# A helical minibinder for a CheY-like protein

The starting design was a 91-residue minibinder that lay with its second and third helices against a CheY-like chemotaxis protein from Syntrophobacteraceae. All structures and effects described here were computed, and none was confirmed by experiment.

Target: MKKVWVVCEDCEFVERLHHAAGQLGLQTTVFSDLTTLAEAPSQDNPAIIFVDLDTSVPSEAQLVRTAALFPRTPLIALSRRTFHPELAQAFAQHLRVCLRKPVDMNEVSFWLRSFTRDAPS

Starting design: NRRRRRDLDDEDEEELIEAIELAASPLLNYYDDIEETKEKHGLPEKELKRLKRKLYEMYKRLLKDVKEHFPEMEDIIDEMFDDIKEKISGL

Modelled complex:
């Protein structure tokens, strides 16, 4: 079973993501921050990881570590801004896309389909 | 006249260029993934139009955010974003 992991405190977005992922047969797991996500049991690699940059404000090192732990998993950022100079290396090397808030769920559904169609597993 | 900071200005410009190149990577990935999906699987016209609009909105917002962050560097920013605009104009 392919899984969607999300670090986001916006309960309405998480509910909408759960619904969209469920239509594709994907399970959603919510984490409070990247540290907790990095400590998750590694039995199941996620097909995609969403990270809200506004509320849990990760460091660049946390994003790099996450990418190293899940090297084949696309990381998708959620943010009110499109420019994060403090995270420049992570954006170039490890973030696949950044979705600007307010997030369009049709756009999320496109990315869910795109990455679960071709995801390794 | 303040000419003693010329080396610092050159280093600041190099940092700006690198920061823009790094920040534009997800935008270019967005474009590449749309193009790949269109080529390999096809896209309904309404969905393609929506994704093109989102891509252009991200481009304009990134340009605006970068100019707000580096207000003294407008000419270099405009030049780099003209190049980016050309790279994403193929849809």
């Amino acid at each position: 079973m392919k899984k969607v992991w999300v670090v986001c405190e916006d309960c309405e977005f998480v509910e909408r993501l759960h619904h969209a992922a469920g239509q594709l047969g994907l399970q959603t797991t919510v984490f409070s921050d990247l540290t907790t996500l990095a400590e998750a049991p590694s039995q199941d690699n996620p097909a995609i990881i969403f990270v809200d940059l506004d509320t849990s404000v990760p460091s660049e090192a946390q994003l790099v570590r996450t990418a190293a732990l899940f090297p084949r998993t696309p990381l998708i950022a959620l943010s009110r801004r499109t420019f994060h100079p403090e995270l420049a290396q992570a954006f170039a090397q490890h973030l696949r896309v950044c979705l600007r808030k307010p997030v369009d769920m049709n756009e999320v559904s496109f990315w869910l389909r795109s990455f679960t169609r071709d995801a390794p597993s | 006249n303040r000419r003693r900071r010329r080396d610092l200005d050159d280093e600041d410009e190099e940092e700006l260029i690198e920061a823009i190149e790094l920040a534009a990577s997800p935008l270019l990935n967005y474009y590449d993934d749309i193009e790949e999906t269109k080529e390999k699987h096809g896209l309904p016209e309404k969905e393609l139009k929506r994704l093109k609009r989102k891509l252009y909105e991200m481009y304009k917002r990134l340009l605006k955010d970068v100019k707000e962050h580096f207000p003294e560097m407008e000419d270099i920013i405009d030049e780099m974003f003209d190049d980016i605009k050309e790279k994403i104009s193929g849809l």

Helix 2 of the binder ran from the target's Phe83 and Ala92, past Arg96 and Val97, to Phe110, Trp111 and Arg117. Helix 3 came back past the target's Arg113, Asp104 and Arg100 to its Thr82–Pro85 loop. Each step made one mutation in the reference, meaning the best design so far. Residues named below belong to the binder up to position 70 and to the target from position 82 on.

Step 1. Tyr30→Arg made predicted binding weaker. The tyrosine, on helix 2, had rested against the target's Val97 and Trp111 and hydrogen-bonded to Glu107. Arginine formed a salt bridge with Glu107, bonded to the Cys98 backbone and still touched Trp111, but lost Val97. The new polar contacts apparently did not make up for the ring.

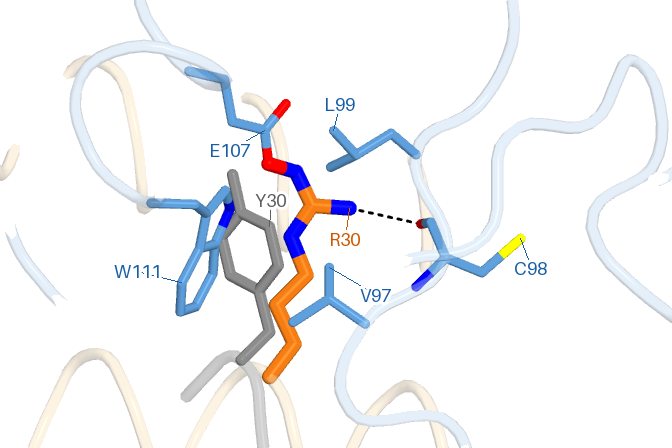
Tyr30→Arg near Val97, Cys98, Glu107 and Trp111, with the old side chain in gray, the new one in orange and target residues in blue. These views use one predicted model apiece and draw its polar contacts as dashes; the text follows the consensus of the predictions, so the two can differ.

Step 2. The binder was changed by Val66→Leu, and the computed result was impaired binding. Both side chains met the target's Phe83 from helix 3. The contacts did not explain the loss, though leucine's different shape may have fitted less well.

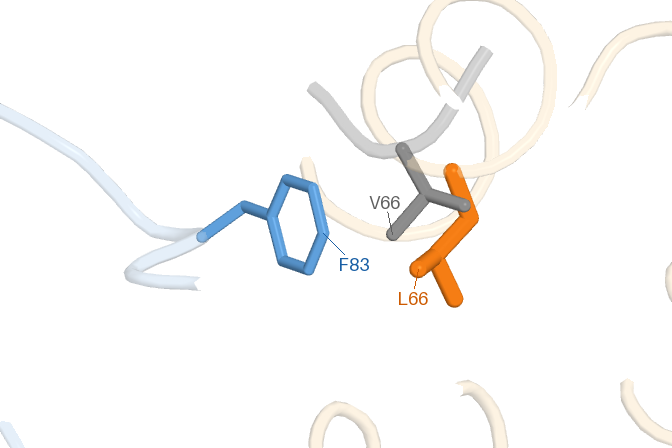
Val66→Leu beside the target's Phe83.

Step 3. With Leu62→Gly, the complex was predicted to form far less readily. Leucine had covered the target's Thr82 and Phe83, and the variant could not be placed reliably. Glycine removed that nonpolar surface and may also have loosened helix 3.

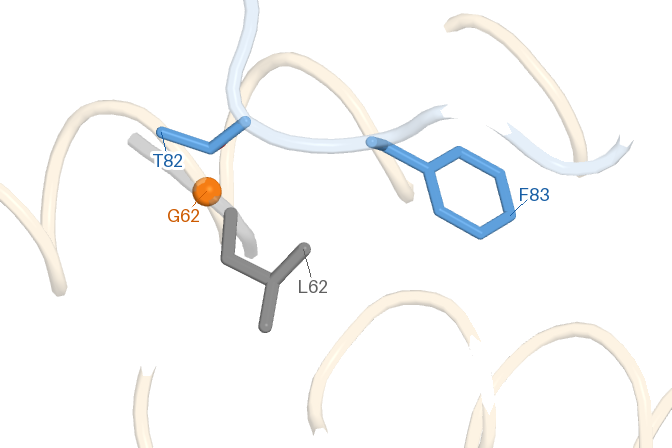
Leu62→Gly, overlaid on the earlier design's pose, with the target's Thr82 and Phe83.

Step 4. His41→Glu weakened modelled binding. Histidine, late in helix 2, had leaned on the target's Arg117. Glutamate kept that contact and added a salt bridge, so the contacts alone did not account for the decline.

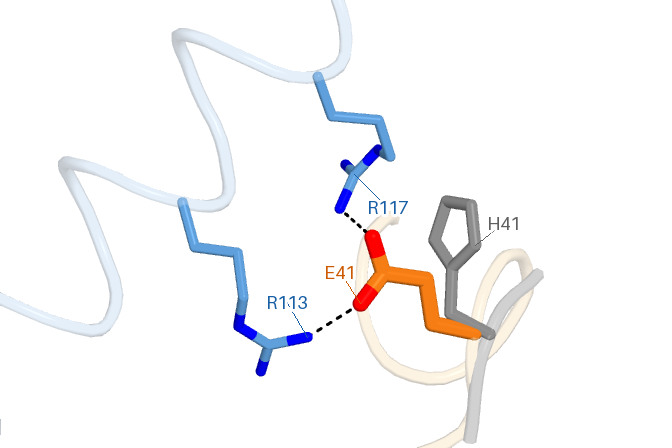
His41→Glu with the target's Arg113 and Arg117.

Step 5. Arg50→Lys led to an impairment of predicted binding. Arginine had reached from helix 3 to the target's Asn106, whereas lysine found no lasting partner. Since the charge was unchanged, arginine's length or flat tip probably mattered.

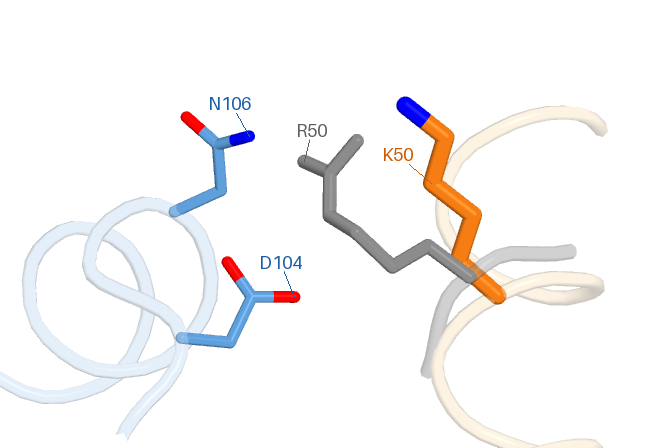
Arg50→Lys near the target's Asp104 and Asn106.

Step 6. After Glu47→Lys, the complex was expected to form much less readily. Glutamate, early in helix 3, had made a salt bridge with the target's Arg113. No dependable binding mode emerged with lysine, plausibly because it set one positive charge against another.

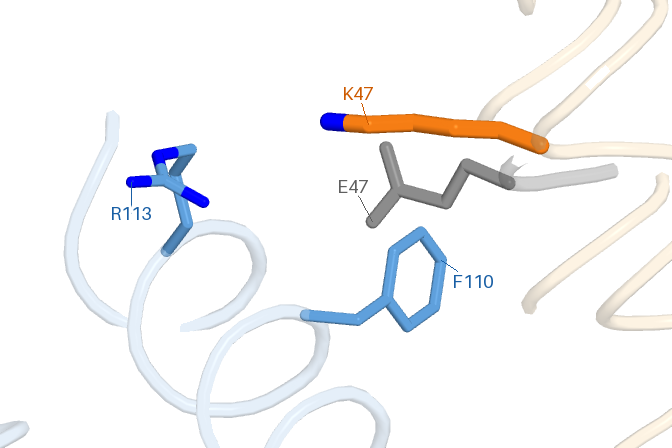
Glu47→Lys with the target's Phe110 and Arg113.

Step 7. Leu51→Tyr made computed binding far weaker. The helix 3 leucine had sat against the target's Phe110, and with tyrosine the placement of the binder became uncertain. The larger ring and its hydroxyl may not have fitted this nonpolar spot.

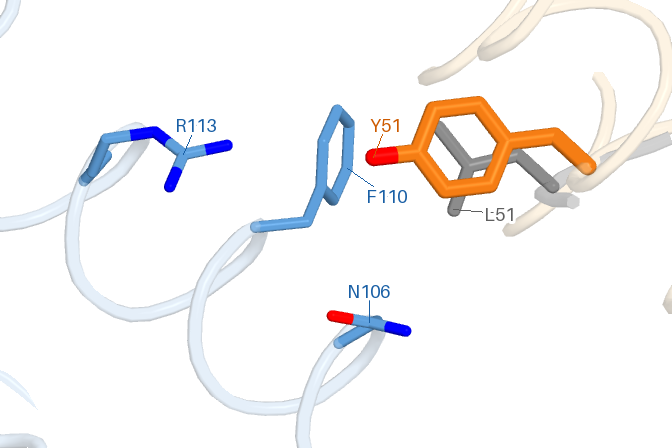
Leu51→Tyr near the target's Asn106, Phe110 and Arg113.

Step 8. Tyr30→Phe brought a large impairment of predicted binding. The variant had no trustworthy pose, although it lacked only the hydroxyl that had bonded to the target's Glu107. This suggested that position 30 needed a polar group to anchor it.

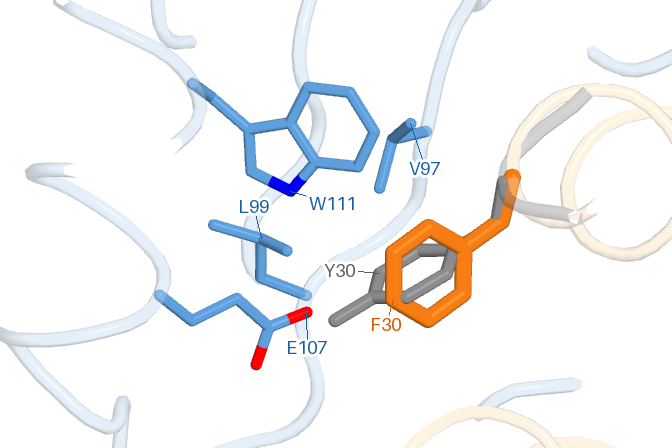
Tyr30→Phe among the target's Val97, Leu99, Glu107 and Trp111.

Step 9. With Thr37→Ile, the complex was predicted to form far more readily, and this design became the reference. From helix 2, threonine had touched the target's Phe110, while isoleucine touched Trp111 as well. Elsewhere, the binder's Tyr30 gained a hydrogen bond to Trp111 and Asn29 gained one to the Phe91 backbone, while Leu22 left Ala92. A nonpolar side chain with threonine's branching probably seated the helix better on the aromatic patch.

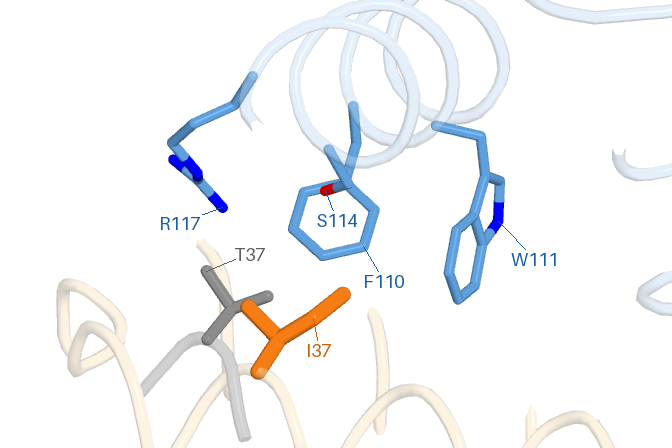
Thr37→Ile with the target's Phe110, Trp111, Ser114 and Arg117.

Step 10. Arg61→Gln made modelled binding much weaker. Arginine, on helix 3, had lain against the target's Thr82 and Arg100 despite the like charge. Glutamine kept both contacts and hydrogen-bonded to Arg100, which looked favorable locally. However, the bonds that Asn29 and Tyr30 had gained in step 9 disappeared and other backbone bonds formed, hinting at a costly shift of the binder.

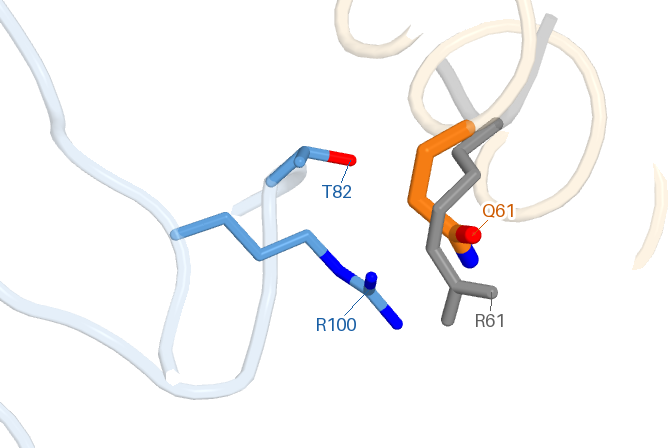
Arg61→Gln beside the target's Thr82 and Arg100.

Step 11. Asn29→Asp was followed by a severe impairment of computed binding. The helix 2 asparagine had hydrogen-bonded to the backbone of the target's Phe91, and the variant settled into no convincing arrangement. Aspartate lacks the amide's hydrogen donor and would likely be repelled by backbone carbonyls.

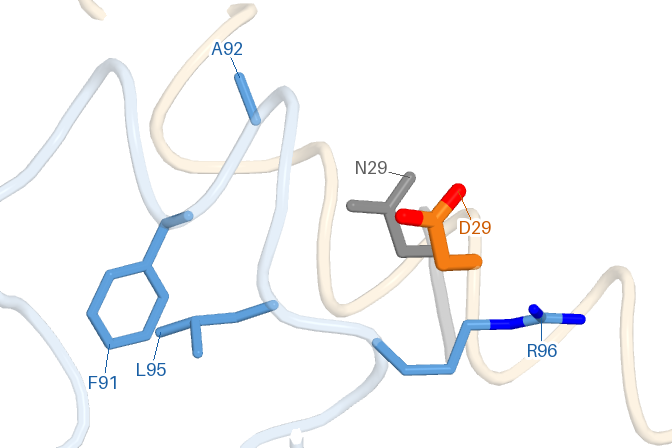
Asn29→Asp near the target's Phe91, Ala92, Leu95 and Arg96.

Step 12. After Ile37→Met, the complex was expected to form far less readily. Methionine kept the target's Phe110 but reached toward Ser114 and Arg117 instead of Trp111. The bonds from the binder's Asn29 to Phe91 and Tyr30 to Trp111 were also lost. The position seemed to need a compact, branched shape as well as nonpolar character.

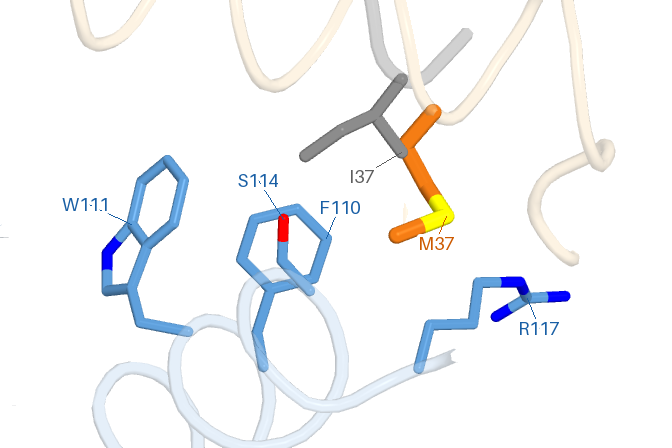
Ile37→Met with the target's Phe110, Trp111, Ser114 and Arg117.

Step 13. Asp33→Ala made predicted binding stronger, and the mutation joined Ile37 in the reference. Aspartate, on helix 2, had formed a salt bridge with the target's Arg96 while touching Trp111. Alanine kept only Trp111, and the binder's Glu36 took over the bridge. Ser25 and Asn29 gained bonds to the backbones of Ala92 and Leu95, respectively, although Ile37 lost Phe110. A small, uncharged residue probably suited the tryptophan's surface better.

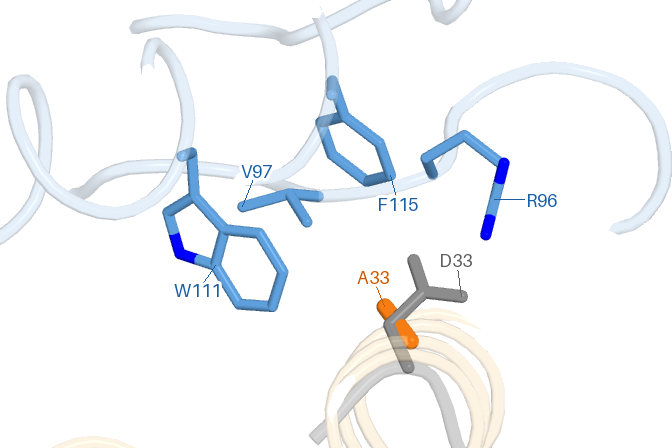
Asp33→Ala among the target's Arg96, Val97, Trp111 and Phe115.

Step 14. His41→Phe had essentially no net effect on modelled binding, and histidine stayed. Phenylalanine extended the contact from the target's Arg117 to Asp118, Ala119 and Pro120. These lay near the end of the target chain, which may have been too mobile to reward extra contact.

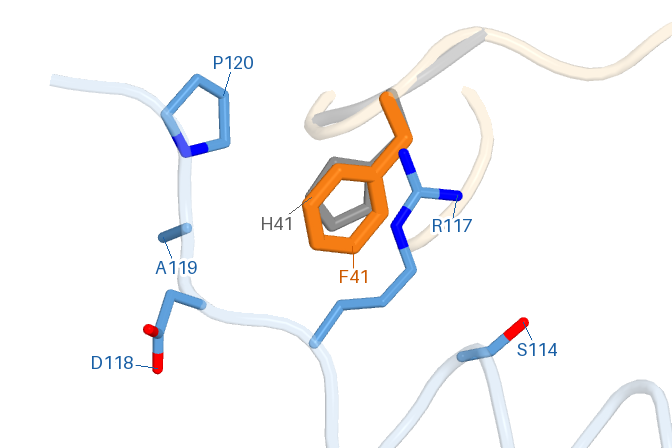
His41→Phe along the target's Arg117, Asp118, Ala119 and Pro120.

Step 15. With His69→Tyr, the complex was predicted to form about as readily, and the reference was unchanged. Both rings, late in helix 3, rested on the target's Phe83 and Pro85, so they appeared to do the same job.

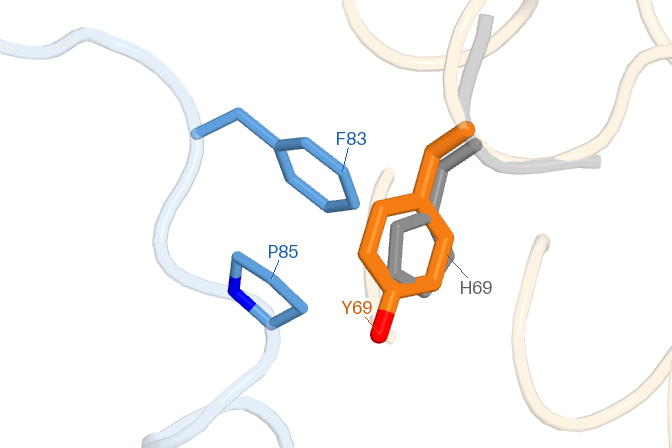
His69→Tyr against the target's Phe83 and Pro85.

Step 16. His41→Gln left computed binding about the same and was not kept. Glutamine stayed against the target's Arg117 and added hydrogen bonds to it and to the Ser114 backbone. At this edge of the interface, such bonds may merely have replaced bonds to water.

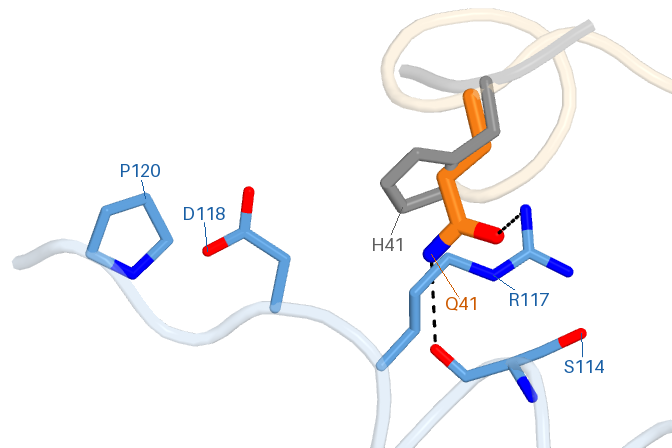
His41→Gln near the target's Ser114, Arg117, Asp118 and Pro120.

Step 17. Tyr30→Ser impaired predicted binding. Serine bonded to the backbone of the target's Cys98 but gave up tyrosine's contacts with Val97, Glu107 and Trp111. The binder's Ile37 moved onto Phe110 and Trp111 without making good the loss. Taken with arginine and phenylalanine, this suggested that a polar group preserved the pose, while ring and hydroxyl together served best.

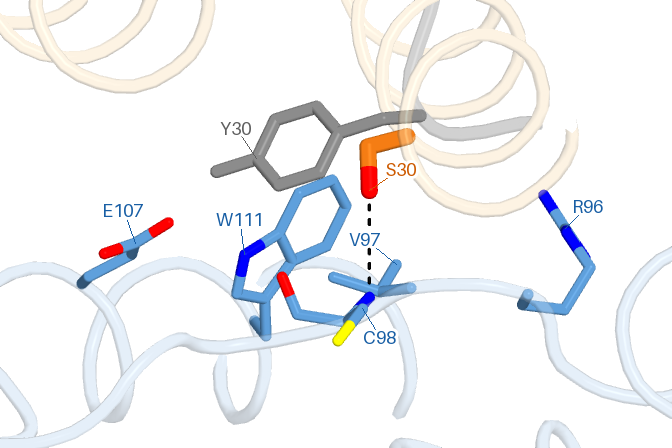
Tyr30→Ser with the target's Val97, Cys98, Glu107 and Trp111.

Step 18. After Glu47→Asp, the complex was expected to form about as readily, and glutamate was retained. The shorter aspartate still touched the target's Phe110 but lost the salt bridge to Arg113, while the binder's Arg50 regained Asn106. Given the lysine result, the sign of the charge seemed to matter more than the bridge itself.

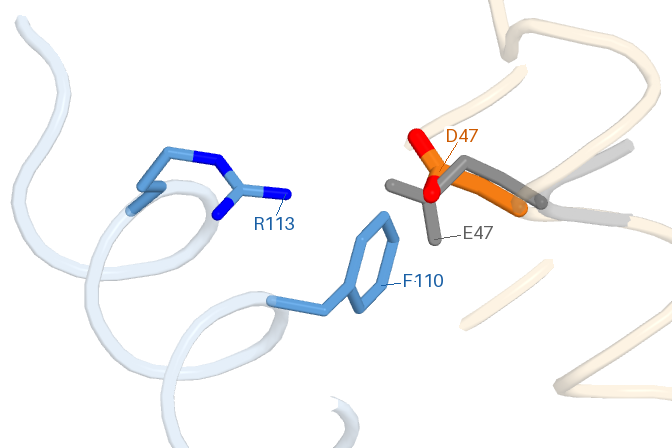
Glu47→Asp beside the target's Phe110 and Arg113.

The best design was that of step 13, carrying Thr37→Ile and Asp33→Ala. Its interface was modelled with confidence, and its predicted binding was far stronger than that of the start. In its final model, Ile37 lay against the target's Ser114, with the binder's Ala33 and Ile34 on Trp111.

Final design: NRRRRRDLDDEDEEELIEAIELAASPLLNYYDAIEEIKEKHGLPEKELKRLKRKLYEMYKRLLKDVKEHFPEMEDIIDEMFDDIKEKISGL

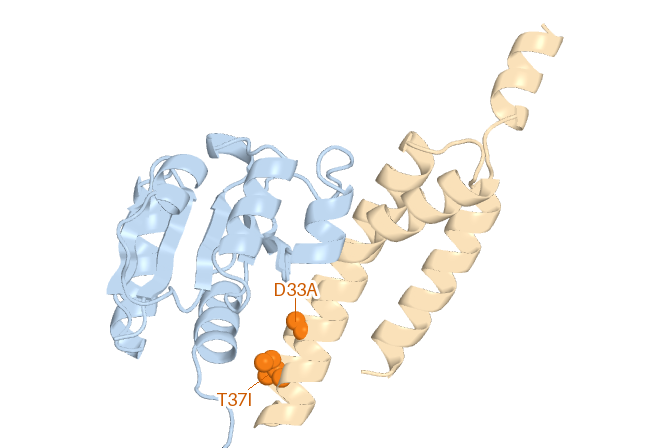
The final complex, with the target in pale blue, the binder in pale orange and the side chains of Ala33 and Ile37 as orange spheres.

The predictions favored compact nonpolar side chains around the target's Phe110 and Trp111: alanine at binder position 33, isoleucine at 37 and leucine at 51. They also favored Tyr30, with its ring on Val97 and Trp111 and its hydroxyl reaching Glu107, and the neutral amide of Asn29 against the target's backbone. The target's Phe83 was best served by Leu62 and Val66. Among charged positions, the models preferred an acid at 47 and arginine at 50 and 61, even though Arg61 sat near the target's Arg100.

The predictions argued against tyrosine at 51, methionine at 37, glycine at 62, leucine at 66 and any tested replacement of Tyr30. They likewise disfavored an acid at 29, 33 or 41 and a positive charge at 47. Positions 41 and 69 tolerated the neutral substitutions tried without gaining from them, and an added salt bridge or hydrogen bond was not by itself a sign of better predicted binding.